Target, the B5 domain of the Bacillus cereus phenylalanine--tRNA ligase beta subunit: VQERTVSVTAEKVNRVLGTNISASEMGTMFTNLKFPFTEVEGTFHVNVPARRPDITISEDLVEEVGRLYGYDHIPV

Starting binder, a 125-residue nanobody: EVQLVESGGGLVQPGGSLRLSCAASGFLFRLSIMSWVRQAPGKGLEWIGRIRILGTTNYNPSLKSLVTISRDNSKNTLYLQMNSLRAEDTATYYCARGDPRKPPYILSPSGLDYWGQGTTVTVSS

Co-folded model of the target and the binder:
Amino acid sequence: VQERTVSVTAEKVNRVLGTNISASEMGTMFTNLKFPFTEVEGTFHVNVPARRPDITISEDLVEEVGRLYGYDHIPV
Amino acid sequence: EVQLVESGGGLVQPGGSLRLSCAASGFLFRLSIMSWVRQAPGKGLEWIGRIRILGTTNYNPSLKSLVTISRDNSKNTLYLQMNSLRAEDTATYYCARGDPRKPPYILSPSGLDYWGQGTTVTVSS
Repeated sequence: VQERTVSVTAEKVNRVLGTNISASEMGTMFTNLKFPFTEVEGTFHVNVPARRPDITISEDLVEEVGRLYGYDHIPV
Repeated sequence: EVQLVESGGGLVQPGGSLRLSCAASGFLFRLSIMSWVRQAPGKGLEWIGRIRILGTTNYNPSLKSLVTISRDNSKNTLYLQMNSLRAEDTATYYCARGDPRKPPYILSPSGLDYWGQGTTVTVSS
């Protein structure tokens, strides 16, 4: 299993998840996952470590953001 | 509060089919990975499979040909379709939520944080 770069836009994440997460918030989420990244105008290029072989395409990053978002937004 | 309520269990003949439902509330179902697990009488927990947020499924290889997991996010409902049922499929079937604090590649009961009470399926002639 190798490190890899996976790209995703904030626009795609929000469109797919039905959310309004800022690029700043998404960067914080990737930092919390310990995923190094670069970001330009809402496009993230994320270095996915070898310990996450399940993340290989942009949709996998969408799901990770969704997972972290859902944890923080549990309805009561 | 998180609630998961399974339904659709009952008696079915060998070779028959059955669809189980799991009604979810108290959390963002559409943003949660959901799993099915079963426990035959006198046996341990057996992970059946899961469905991810975008619909990709993973199944226990020994059960893969017999089951299909689906979800309807508009109804907050998880489904398990079972076909070609055998007596050995007699069990209590649980739906469960993937623990969002754990990596989603954990494909076992240890990766699940909330469980329903279960619905019983009996396969008998």

The site centred on a target helix bearing E59, E63, R67 and Y71, flanked by the target's V16 and L17, its R52–D54 loop and its H73–P75 tail. In the starting binder, L28 and L31 of CDR1 lay near the end of that helix, R52, I53 and L54 of CDR2 surrounded target E63, and CDR3 reached across target R67 to the loop. Numbering is sequential along each chain and follows no antibody scheme. All structures and effects on binding were computed, and none was measured.

The first candidate, P100→V + P104→M in CDR3, was predicted to be helpful. V100 kept the backbone hydrogen bond to target R67 and extended its packing from target Y71 to R67 and L68. M104 stayed against target R67 but traded target R52 for packing and a backbone hydrogen bond with D54. Binder R30 and D99 gained hydrogen bonds, although R101 and Y105 lost some packing. Replacing the prolines may have let the loop settle closer, but neither mutation was tested alone. Both were carried forward.

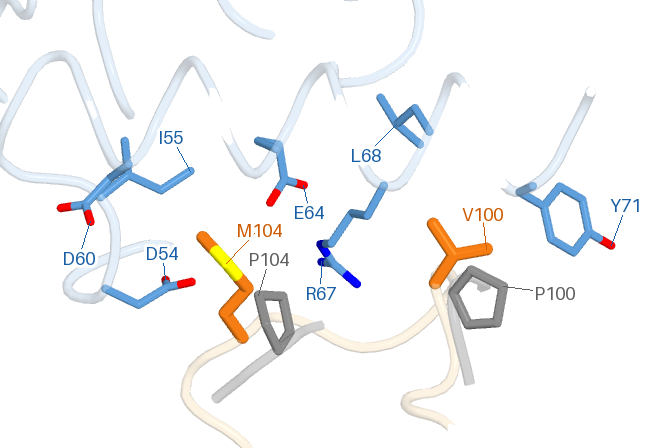
P100→V + P104→M beside target D54, R67, L68 and Y71, with old side chains in gray, new ones in orange and target residues in blue. These views use one predicted model apiece and draw its polar contacts as dashes; only those that persist from model to model count as bonds in the text.

P103→E + M104→D was less likely to bind than the best design so far, by the model, and was dropped. E103 formed a salt bridge with target R51, but D104 lost methionine's hold on target D54 and R67, and binder R30, D99 and K102 each lost a hydrogen bond. Aspartate may have been repelled by the acidic D54.

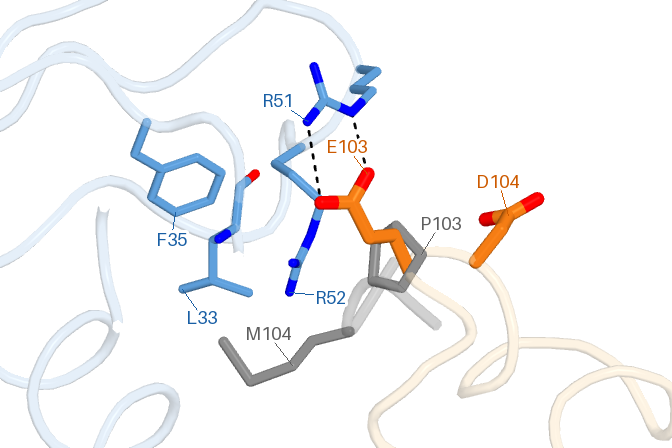
P103→E + M104→D near target R51 and R52, with the previous binder laid onto the new pose.

In CDR1, L28→I was predicted to help and was kept. Isoleucine rested on target G70, H73 and P75 just as leucine had, so the contacts did not explain the gain.

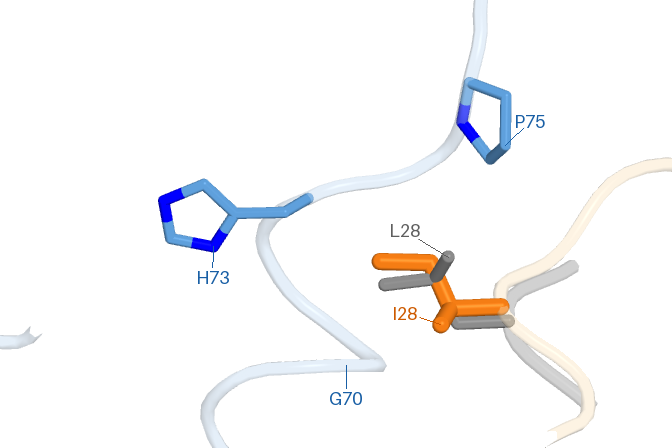
L28→I with target G70, H73 and P75.

I33→F, also in CDR1, made binding more likely in the model and was adopted. Isoleucine had only grazed target R67, whereas phenylalanine packed against both E63 and R67. The larger ring probably reached the nonpolar stems of these charged side chains. Binder M104 also shifted from target R67 to I55 and D60.

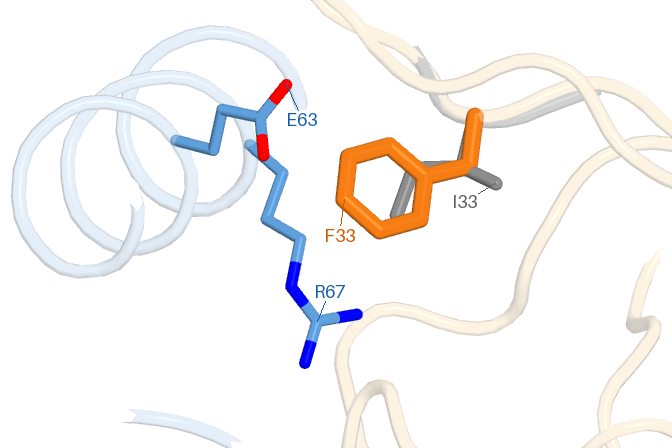
I33→F with target E63 and R67.

The model judged P103→Y harmful, and proline stayed. Either residue lay against target R52, so the aromatic ring found no new partner, while binder I28 lost contact with target G70. Proline's rigidity may have helped shape this part of CDR3.

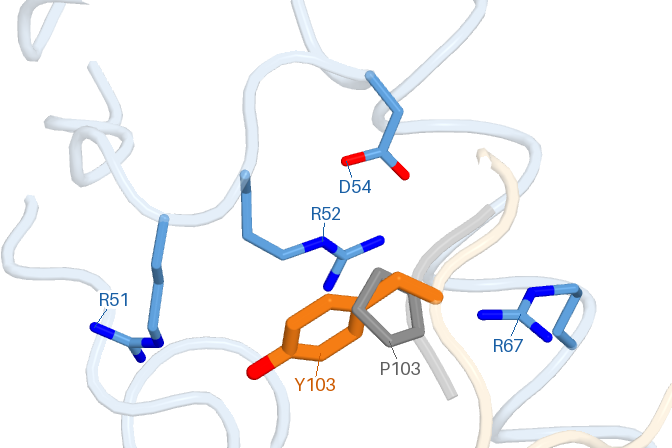
P103→Y with target R51, R52, D54 and R67.

With R52→F in the binder's CDR2, the candidate was far less likely to bind, by the model, and was rejected. Arginine had formed salt bridges with target D60 and E63, while the phenylalanine variant could not be placed reliably on the target. A neutral ring cannot pair with carboxylates, which suggested that the charge helped anchor the binder.

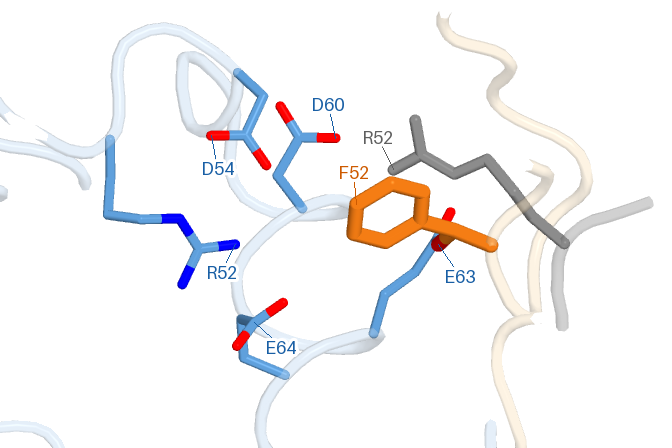
Binder R52→F with target R52, D54, D60, E63 and E64.

G26→I + I53→D was predicted to be very harmful and was discarded. I26 merely brushed target I74 and P75, much as glycine had brushed P75. I53 had packed against target E63, G66 and R67 and made a backbone hydrogen bond to E63. D53 kept only the packing on E63, bringing two negative charges together, and binder L54 lost target E59. Repulsion was a plausible cause, though the mutations were not separated.

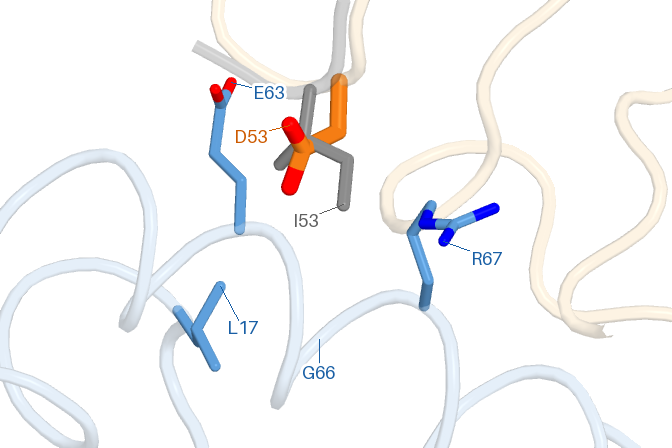
I53→D with target L17, E63, G66 and R67.

On its own, G26→L was predicted to be harmless but no improvement, so glycine remained. Both residues scarcely reached target P75. Tolerance of a bulky side chain at this edge supported the suspicion that D53 had caused the preceding loss.

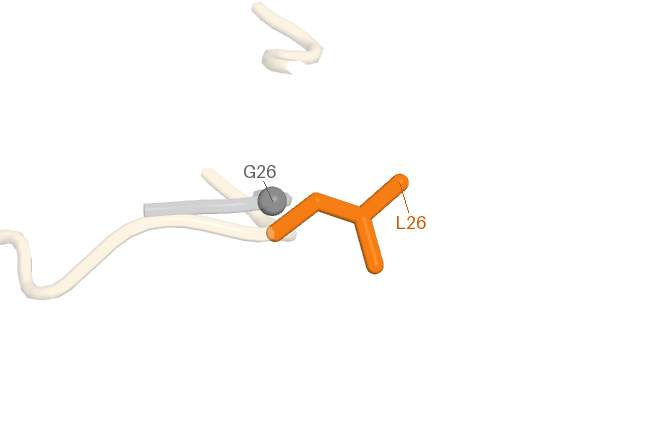
G26→L, with no target residue close enough to be drawn.

F33→G left the binder much less likely to bind in the model and was not kept. Glycine made no lasting contact where the ring had covered target E63 and R67. Binder M104 also moved back to target R67, giving up its packing on D54, I55 and D60. The ring thus appeared both to fill space over the helix and to steer M104 toward the neighbouring loop.

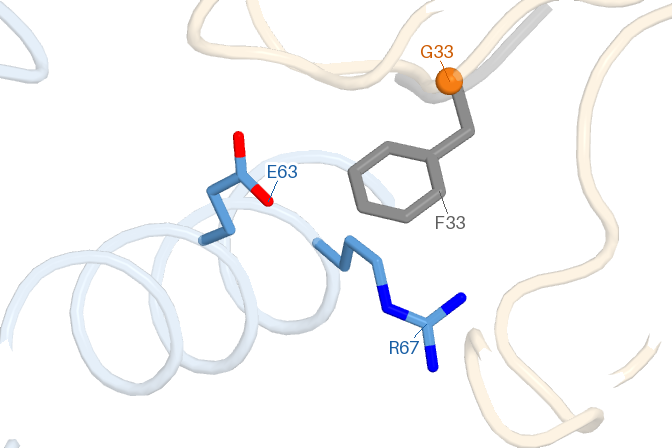
F33→G with target E63 and R67.

For L31→Y + Y105→R, the predicted effect was strongly harmful, and neither mutation was retained. Y31 kept leucine's contacts with target L17, Y69 and G70 and added a hydrogen bond to the L17 backbone. However, binder I28 lost target G70, and binder R30 lost its bond to the target's G18 backbone. R105 found no stable partner where tyrosine had lain on target P53 and D54. Crowding in CDR1, lost packing in CDR3 or both could have been responsible.

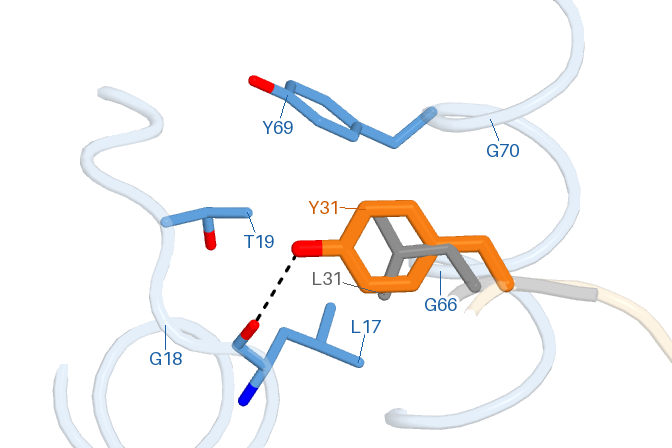
L31→Y with target L17, G18, T19, G66, Y69 and G70.

L31→Q + P103→E was far less likely to bind, according to the model, and was set aside. L31 had sat on target L17, Y69 and G70, and P103 on target R52, but the new candidate had no trustworthy pose from which to read contacts. A polar amide may have suited leucine's nonpolar patch poorly, although E103 had also appeared in an earlier unfavourable pair.

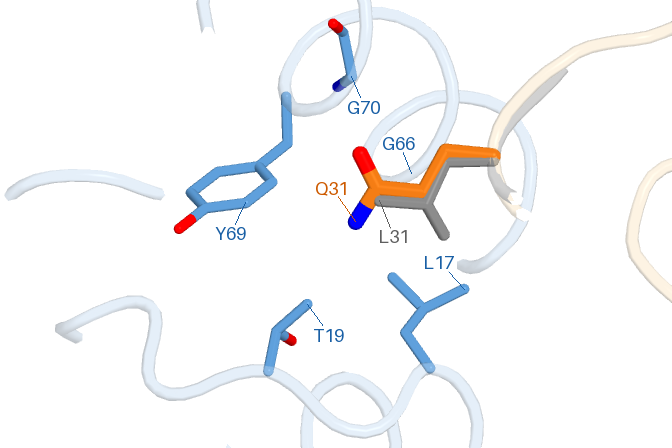
L31→Q laid onto the earlier design's pose, with target L17, T19, G66, Y69 and G70.

The model rated F33→I + M104→R as very harmful, leaving the best design so far unchanged. I33 touched target E63 but lost R67, undoing an earlier gain. R104 formed salt bridges with target D54, D60, E63 and E64, where methionine had packed on D54, I55 and D60. It also came close to the target's positive R52 and R67, and binder L54 lost its packing and backbone bond with target E63. Like-charge repulsion and disturbed packing may together have outweighed the new bridges.

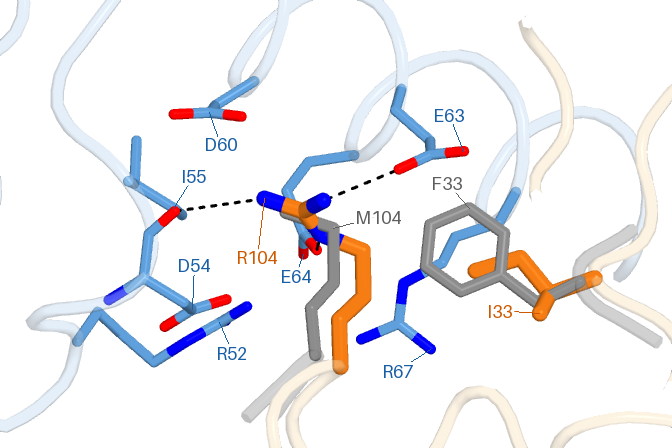
F33→I + M104→R with target R52, D54, D60, E63, E64 and R67.

L31→F was predicted to be harmful and was dropped. The ring added target T19 and G66 to leucine's contacts, but binder R30 lost its hydrogen bond to target G18, as it had alongside Y31. Extra bulk here may have displaced the neighbouring residue.

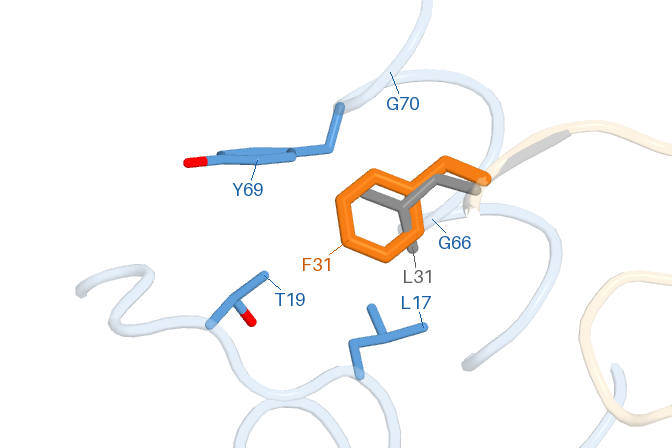
L31→F with target L17, T19, G66, Y69 and G70.

With L31→M, modelled binding became less likely, so leucine stayed. Methionine retained target L17, Y69 and G70 and reached G66, yet the bond from binder R30 to target G18 disappeared again. Hydrophobicity alone seemed insufficient, and leucine's compact shape probably mattered too.

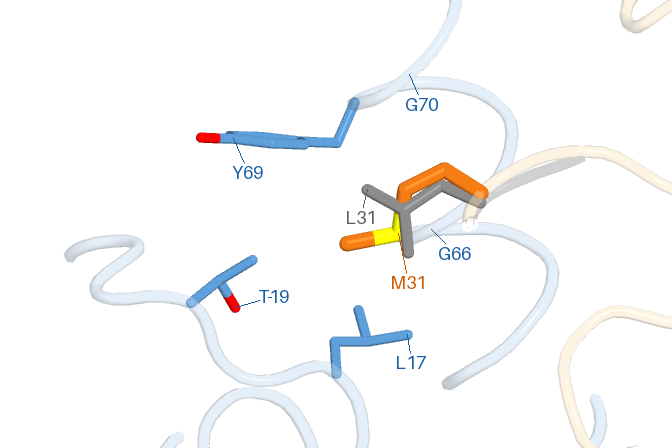
L31→M with target L17, T19, G66, Y69 and G70.

Binder R52→H was predicted to be severely harmful and was rejected. The model found no dependable placement for it, whereas arginine had bridged target D60 and E63. Histidine is shorter and mostly uncharged at neutral pH, so this result, like that for phenylalanine, pointed to a need for reach and positive charge.

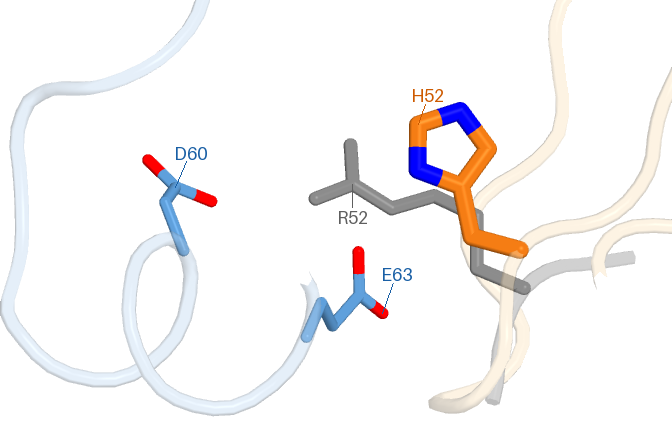
Binder R52→H with target D60 and E63.

The I53→L candidate was less likely to bind, by the model, and was not adopted. Leucine preserved the backbone bond to target E63 and the packing on E63 and G66, but no longer touched R67. Isoleucine's branch near the backbone apparently fitted this stretch of helix better.

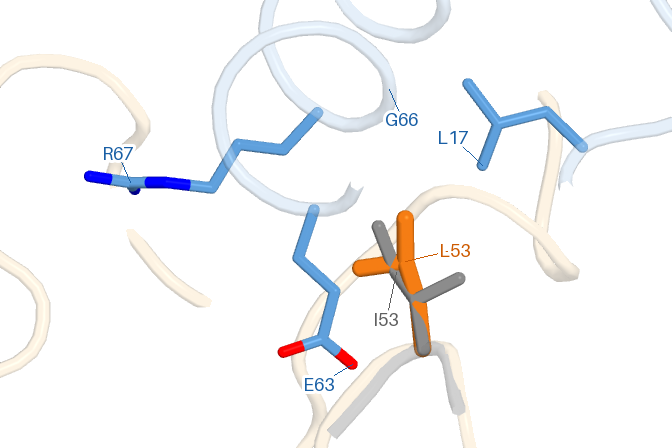
I53→L with target L17, E63, G66 and R67.

V100→Q was harmful in the prediction, and valine remained. Glutamine still lay against target R67 and Y71 but lost L68, a nonpolar partner probably better served by a small hydrophobic side chain.

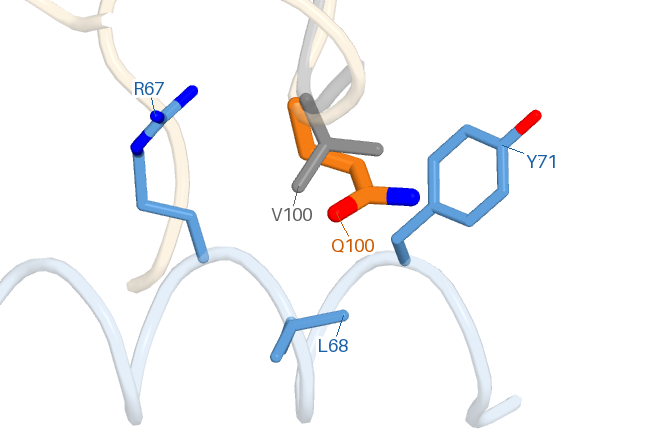
V100→Q with target R67, L68 and Y71.

The best design overall carried L28→I + I33→F + P100→V + P104→M. By the model it was far more likely to bind than the starting nanobody, and its interface was predicted with confidence.

Final sequence: EVQLVESGGGLVQPGGSLRLSCAASGFIFRLSFMSWVRQAPGKGLEWIGRIRILGTTNYNPSLKSLVTISRDNSKNTLYLQMNSLRAEDTATYYCARGDVRKPMYILSPSGLDYWGQGTTVTVSS

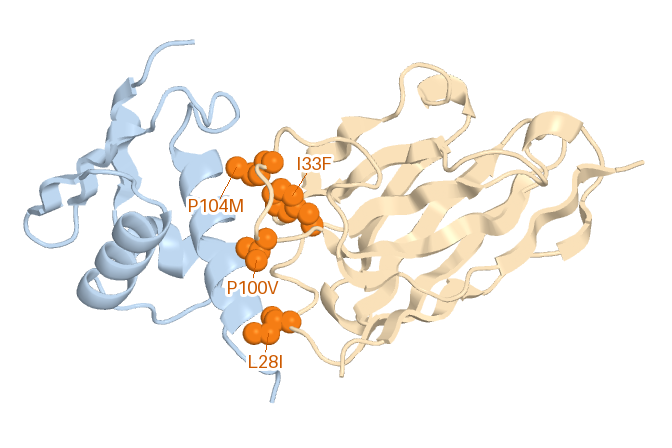
The whole final complex, with the target in pale blue, the binder in pale orange and side chains that differ from the start as orange spheres.

The predictions favoured a binder with a charged anchor surrounded by closely fitted nonpolar side chains. The anchor was binder R52, paired with target D60 and E63. Along the target helix, the preferred binder residues were an aromatic F33 and branched I53 and V100, supported by the unvaried L54. In CDR1, I28 suited the target's tail, and L31 covered target L17 and Y69 while leaving binder R30 bonded to the target backbone. In CDR3, P103, M104 and Y105 held the target's R52–I55 loop, although the last two were varied only in pairs. Binder position 26 contributed little.

The predictions argued against replacing the anchoring arginine, shrinking binder position 33, enlarging 31 or making 100 polar. Every candidate that added charge at binder position 53, 103, 104 or 105 also fared worse, though always alongside another mutation. On this surface of mixed charges, preserving close packing and backbone hydrogen bonds appeared to matter more than adding salt bridges.